# Nanobody mutants against a DUF3870 protein

The target is a DUF3870 domain-containing protein from Bacillales.

Target sequence: MNQEKQNDQVLVAGFAQLPKGTPVFELQKVIGCVLVVDTQTHIIEKATFTFIQAITNEFLATIVEGRSIMDDLEVITKDMEKKLLIPPQKATIQSFVSARNRYLEER

Starting nanobody, numbered sequentially: QLQLQESGPGLVKPSETLSLTCTVSGGSVSTSGYYWGWIRQPPGKGLEWIGDITHFGSTVYNPSLENRVTISVDTSKNQFSLKLSSVTAADTAVYYCARRPFSNRNRLGADVRGQGTLVTVSS

Structure prediction before any mutation:
Amino acid sequence: MNQEKQNDQVLVAGFAQLPKGTPVFELQKVIGCVLVVDTQTHIIEKATFTFIQAITNEFLATIVEGRSIMDDLEVITKDMEKKLLIPPQKATIQSFVSARNRYLEER
Amino acid sequence: QLQLQESGPGLVKPSETLSLTCTVSGGSVSTSGYYWGWIRQPPGKGLEWIGDITHFGSTVYNPSLENRVTISVDTSKNQFSLKLSSVTAADTAVYYCARRPFSNRNRLGADVRGQGTLVTVSS
Repeated sequence: MNQEKQNDQVLVAGFAQLPKGTPVFELQKVIGCVLVVDTQTHIIEKATFTFIQAITNEFLATIVEGRSIMDDLEVITKDMEKKLLIPPQKATIQSFVSARNRYLEER
Repeated sequence: QLQLQESGPGLVKPSETLSLTCTVSGGSVSTSGYYWGWIRQPPGKGLEWIGDITHFGSTVYNPSLENRVTISVDTSKNQFSLKLSSVTAADTAVYYCARRPFSNRNRLGADVRGQGTLVTVSS
């Protein structure tokens, strides 16, 4: 068995509707979560979100990269609840959950 | 620059647990985007990947060893460690700790690697 290579990655994405009546909803309507996941380890190796501001997307990446899409749902969502002091917090979490559900369906 | 140094006993008795620590200096084990891993080379053989850990503590192990291996990270000490239980003479090897970027898809690859430490399993 060749254990030297990590050759099985997938890209998954999930989306959620942004809160109506906020400036961010009027700009883009939805938020997306895009993950690159190793299918053998389930570790999220790259993450981004579809916010306009790069700082938001980069900060969110620091919460999820290096965590398991399978085993770490609760810790990821709790970190987002604690650290995202922004109106679309729940939409952001839901976009990640949506991406995770897509990953689980295709596995 | 970032350096890795293995430490631990060089001699372990059969059936006991091999325990090694890798100390990170000139940088932080808390850095995102890296696997912190262990590899070994038995005498006269090629390199064998043991396992990796991320800074959040997510682990991946070589299936041939996973029943006996535990890798952990201690961010407060800037260290990560290896425990390999129930050792036999087959576990005699030079053990290396290594940092590998997520972009490096070769588990035996590293952008920083320790000098290695020989661990002999013997009565």

All structures and changes in binding are computed by a model that assesses predicted interfaces, not measured.

## CDR3 and its neighbours at the acidic patch

The first mutant, with the binder changes Phe102Tyr, Arg105Tyr and Arg107Ser, is predicted to diminish binding sharply. In its parent, the starting nanobody, Phe102 rests against target Glu45 and Gly66, Arg105 forms salt bridges with target Asp38 and Glu45, and Arg107 pairs its backbone with target Glu4. The mutant cannot be placed reliably, perhaps because two positive charges are removed from an acidic neighbourhood.

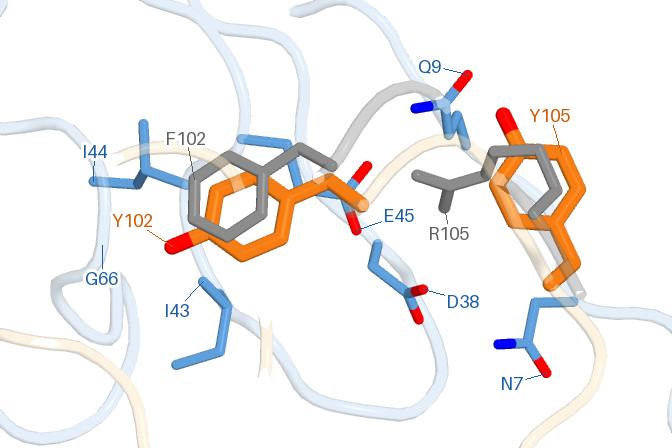
Arg105Tyr and Phe102Tyr, with old side chains gray, new ones orange and target residues, including Asp38, Glu45 and Gly66, blue. These views use one predicted model apiece and draw its polar contacts as dashes; the description keeps to bonds found in a majority of the models.

Leu108Thr, in CDR3, is inferior by the score. Leucine lies against target Glu4, whereas the smaller, more polar threonine finds no lasting partner. Binder Ser58 also loses its hydrogen bond to the target's Gly66 backbone.

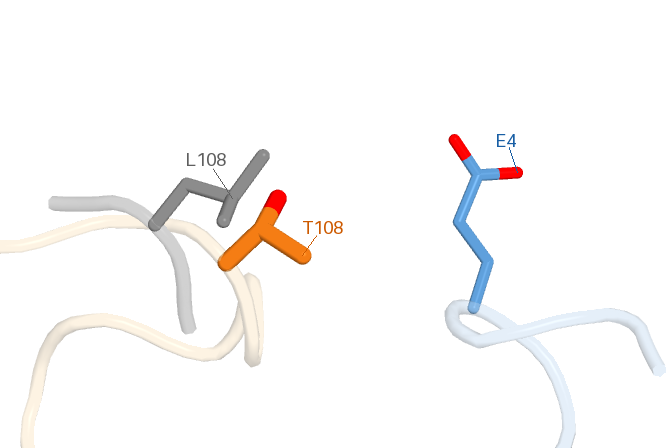
Leu108Thr beside target Glu4.

Together, Tyr35Ile, Ser58Asn and Arg105Gly are predicted to be damaging. In CDR1, isoleucine cannot supply tyrosine's hydrogen bonds to target Gln6 and Glu45. In CDR2, Asn58 keeps contact with target Ile43 and Gly66 but drops the hydrogen bond to Asp72, while Gly105 gives up the salt bridges. Any of these losses could contribute.

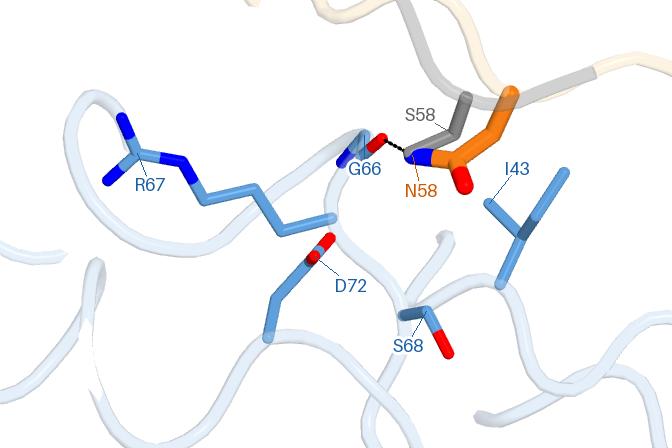
Ser58Asn near target Ile43, Gly66 and Asp72.

Tyr35Arg makes the nanobody less likely to bind, by the model. Arginine forms salt bridges with target Asp38 and Glu45, replacing tyrosine's hydrogen bonds and its close fit against Glu45. Binder Arg105 already serves both carboxylates, so another cation may add too little to compensate.

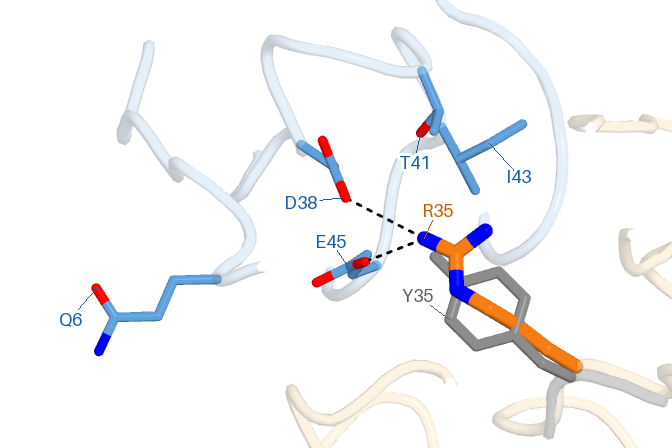
Tyr35Arg with target Gln6, Asp38 and Glu45.

The mutant carrying Thr54Ile, Ser58Gln and Arg105Asn is far inferior by the score. In the parent, Thr54 and Ser58 both hydrogen-bond to the target's Gly66 backbone. The changes remove both hydroxyls along with the charge at 105, and no dependable complex emerges to show which matters most.

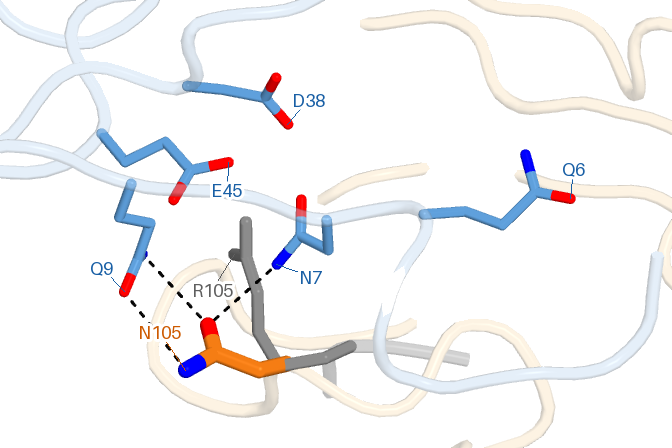
Arg105Asn near target Gln6, Asp38 and Glu45.

Arg105Gln alone is predicted to diminish binding. Besides its salt bridges, arginine lies along target Gln6 and Gln9; with glutamine, the nanobody's placement becomes uncertain. Glutamine is polar but shorter and neutral, suggesting that charge and reach matter here.

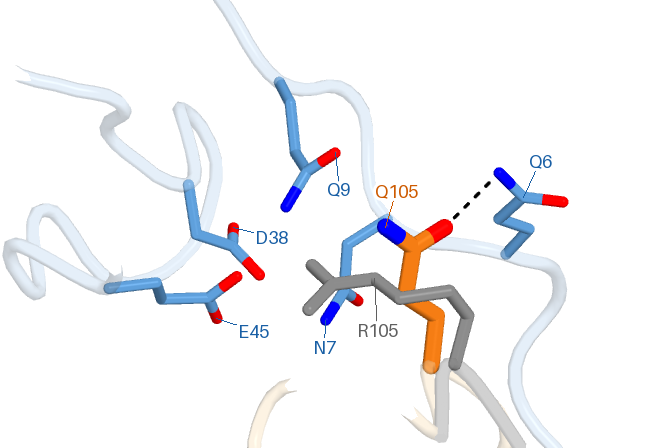
Arg105Gln among target Gln6, Gln9, Asp38 and Glu45.

Combining Ser58Leu, Phe102Lys and Arg105Gln is predicted to be severely damaging. The hydroxyl facing target Asp72 and the ring against target Glu45 disappear with the arginine. The new contacts are unresolved, but a lysine at 102 evidently fails to offset these losses.

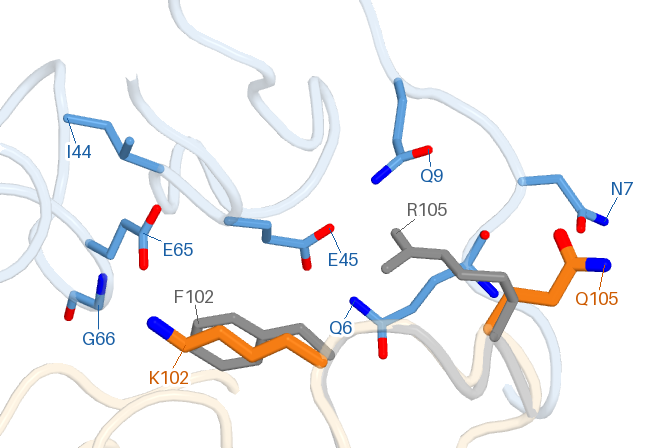
Arg105Gln and Phe102Lys overlaid on the parent's pose, near target Gln9, Glu45 and Gly66.

With Tyr35Lys, Asn106Arg and Arg107His, the mutant is much less likely to bind, by the model. The parent's Asn106 only grazes target Glu4 and Lys5, whereas Tyr35 and Arg107 make hydrogen bonds and close contacts. Replacing those two is a plausible cause, though the model offers no settled arrangement to check.

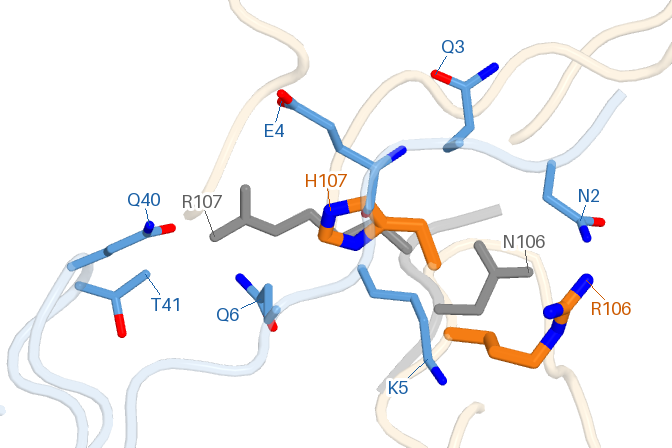
Arg107His and Asn106Arg beside target Gln3, Glu4, Lys5 and Gln6.

Leu108Val is predicted to diminish binding. Like threonine, valine fails to maintain leucine's contact with target Glu4. Because valine is nonpolar, the shared problem is more probably a short, beta-branched side chain than polarity.

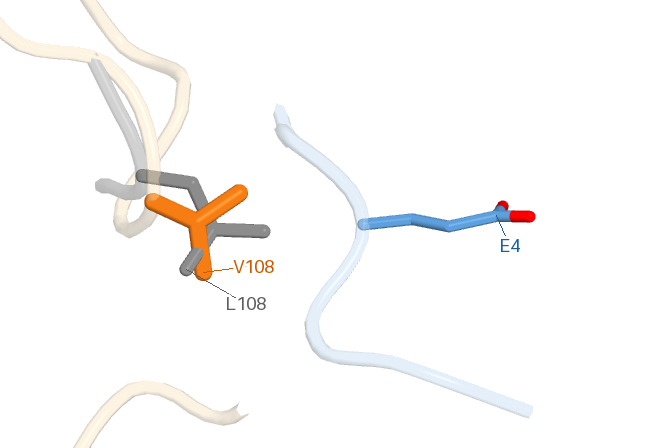
Leu108Val next to target Glu4.

The combination of Phe102His, Arg105Gln and Asn106Tyr is inferior by the score. His102 hydrogen-bonds to the target's Glu45 backbone, Gln105 bonds to target Gln9, and Tyr106 meets target Gln3. These gains apparently do not repay the lost Arg105 salt bridges and the broken bond between binder Ser58 and target Asp72. The starting nanobody remains the parent.

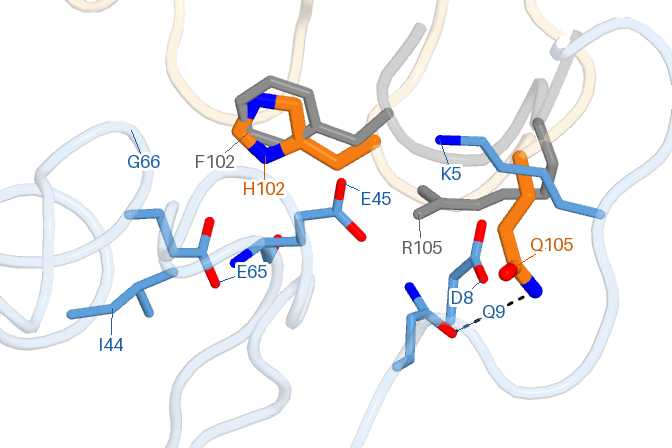
Arg105Gln and Phe102His with target Gln9, Glu45 and Gly66.

## CDR2, CDR3 and the target's N-terminal segment

Ser58Lys, Phe102Gly and Arg107Tyr together are predicted to boost binding. Lys58 trades serine's hydrogen bonds for a salt bridge with target Asp72, its long chain lying against Ile43 and Ser68. Tyr107 covers target Gln3, Glu4 and Lys5, and its backbone pairing shifts from Glu4 to Gln3. Gly102 retains little contact, while binder Ser32 gains a hydrogen bond to target Glu65. No single change can be credited, and all three pass into the new parent.

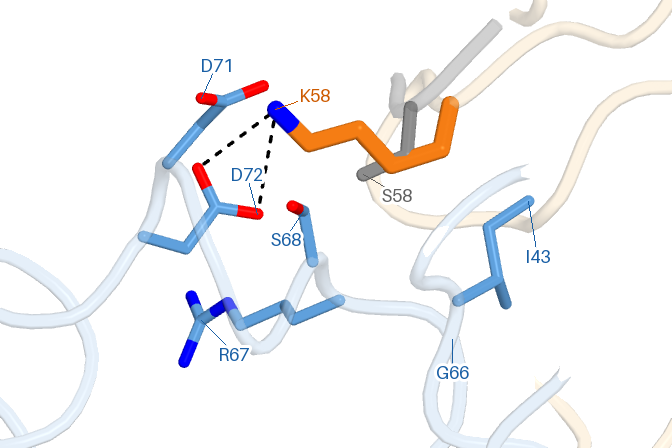
Ser58Lys with target Ile43, Ser68 and Asp72.

On this parent, Phe56Gln, Lys58His and Gly102Phe are predicted to be strongly damaging. Gln56 stays against target Gly66 and Arg67 and adds hydrogen bonds, His58 replaces the salt bridge to target Asp72 with a hydrogen bond, and Phe102 regains target Glu45 and Gly66. Contacts remain plentiful, so the cost may lie in losing the ring at 56 or the charge at 58.

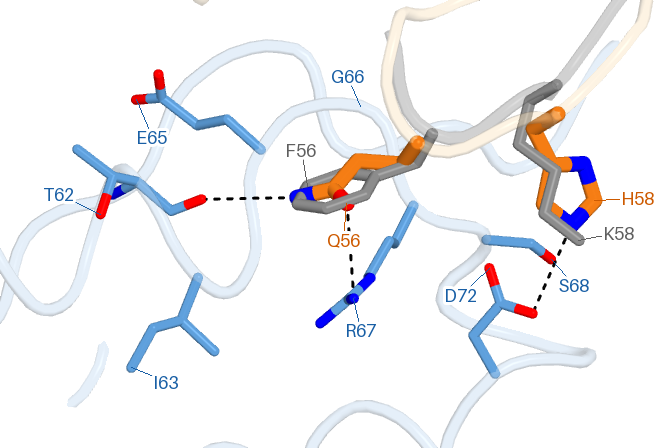
Lys58His and Phe56Gln near target Thr62, Gly66, Arg67 and Asp72.

The mutant with Tyr35Phe, Tyr107Arg and Leu108Val is far inferior by the score. It lacks the hydroxyl that bonds to target Lys5 and Glu45, the ring along the target's N-terminal segment, and the leucine now touching target Gln3. Its position on the target is uncertain, and the three effects cannot be separated.

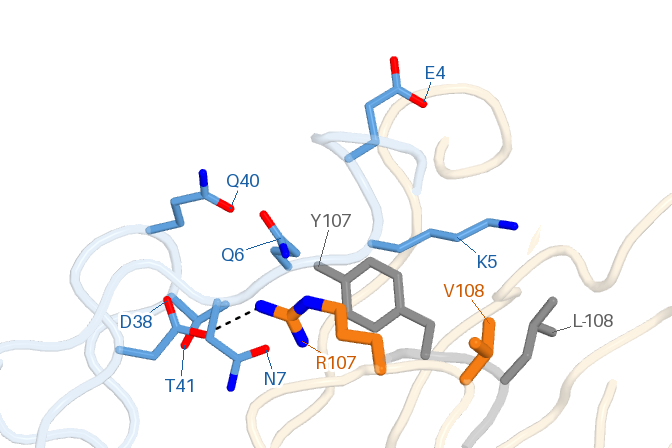
Tyr107Arg and Leu108Val near target Glu4, Lys5 and Gln6.

Tyr107Asp alone leaves the nanobody much less likely to bind, by the model. Tyrosine offers a broad surface to target Gln3, Glu4 and Lys5, and no reliable complex is found with aspartate. The small carboxylate probably covers less of this segment and may be repelled by Glu4.

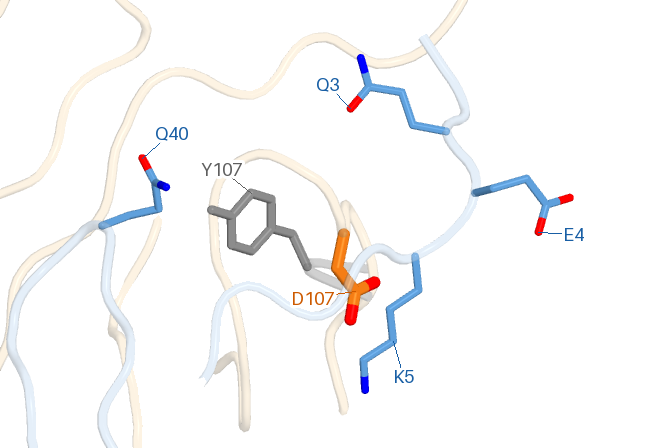
Tyr107Asp beside target Gln3, Glu4 and Lys5.

## Around the target's Gly66 loop and Asp72

Lys58Phe is predicted to diminish binding greatly. Phenylalanine can offer target Asp72 neither lysine's salt bridge nor serine's hydrogen bond. The mutant's geometry is undetermined, but a bulky nonpolar ring plausibly suits this carboxylate poorly, even with target Ile43 nearby.

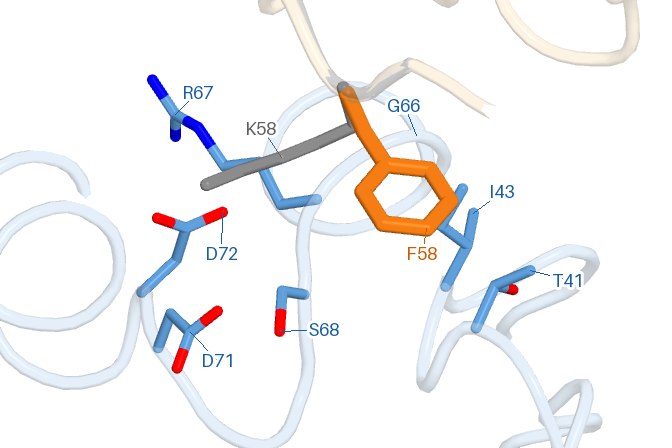
Lys58Phe overlaid on the parent's pose, with target Ile43, Ser68 and Asp72.

Gly102Phe alone is predicted to be advantageous. Where glycine scarcely reaches the target, the restored ring lies against target Glu45, Glu65 and Gly66, probably filling space left empty. The earlier gain therefore seems to come from Lys58, Tyr107 or both, in spite of the glycine. This mutant becomes the parent.

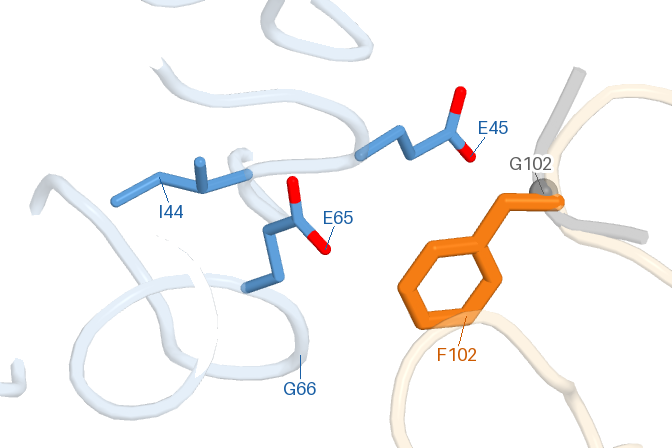
Gly102Phe with target Glu45, Glu65 and Gly66.

Phe56Ile is far inferior by the score. Isoleucine touches target Gly66 and Arg67 just as phenylalanine does, so the local contacts do not explain the drop. Elsewhere, despite some gains, binder Trp49, Thr54 and Phe102 lose contacts with target Gln3, Ile43 and Glu65, respectively. The flat ring may help seat the wider interface.

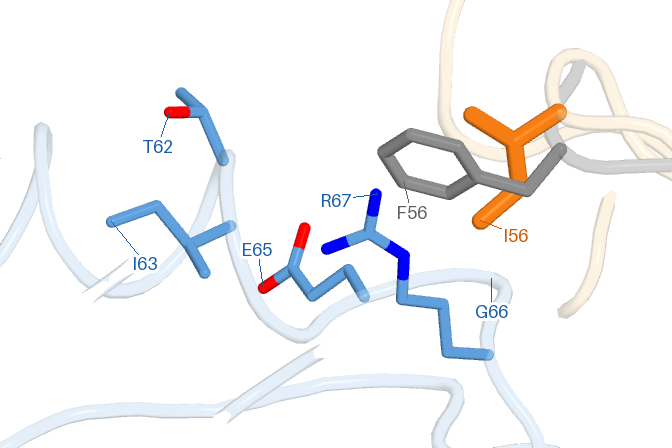
Phe56Ile beside target Gly66 and Arg67.

Lys58His is predicted to diminish binding. Histidine keeps lysine's contacts with target Ile43, Arg67 and Ser68, but makes a hydrogen bond to Asp72 in place of the salt bridge. Histidine is mostly neutral, so lysine's charge probably matters. The loss is smaller than when Phe56Gln accompanies it, again implicating the ring at 56.

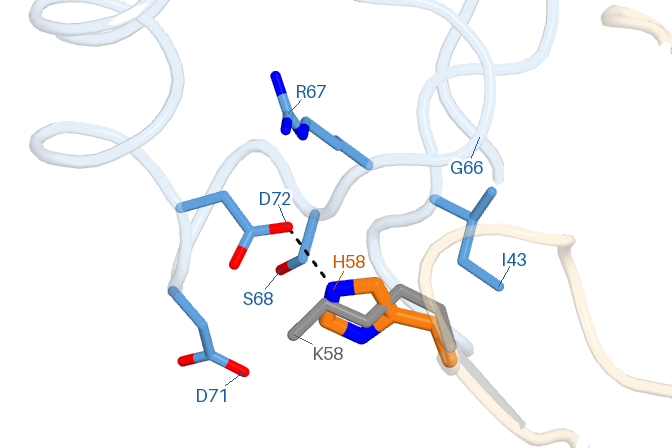
Lys58His among target Ile43, Arg67, Ser68 and Asp72.

## The whole interface

The best design differs from the start by Ser58Lys and Arg107Tyr. It is far superior to the starting nanobody by the score, and its interface is predicted with confidence.

Final sequence: QLQLQESGPGLVKPSETLSLTCTVSGGSVSTSGYYWGWIRQPPGKGLEWIGDITHFGKTVYNPSLENRVTISVDTSKNQFSLKLSSVTAADTAVYYCARRPFSNRNYLGADVRGQGTLVTVSS

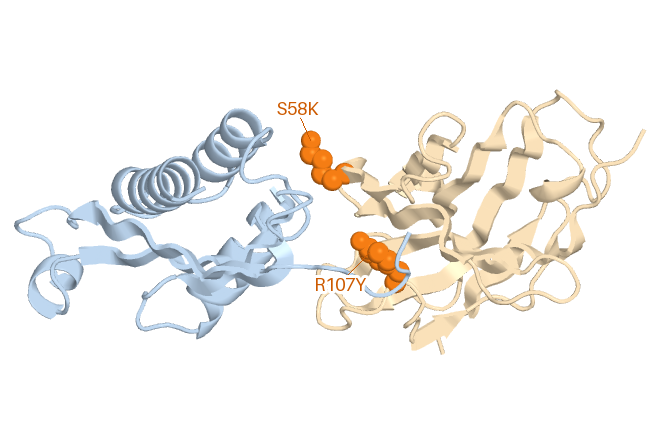
The final complex, with the target pale blue, the binder pale orange and the Ser58Lys and Arg107Tyr side chains as orange spheres.

The predictions favor long, positively charged binder side chains at two acidic sites: Arg105 at target Asp38 and Glu45, and Lys58 at target Asp72. They also favor aromatic residues around them, with Phe56 against target Gly66 and Arg67, Phe102 over target Glu45, Glu65 and Gly66, Tyr35 hydrogen-bonded to target Glu45, and Tyr107 along target Gln3 to Lys5. Leucine is preferred at 108, although it is not a prominent contact in the final complex.

By the same predictions, a binder should avoid neutral replacements for Arg105, phenylalanine or histidine in place of Lys58, aspartate at 107, short branched residues at 108, and loss of the ring at 56 or 102. Positive charge appears useful only where it fits, since arginine at 35 adds salt bridges yet is predicted to bind less well than tyrosine.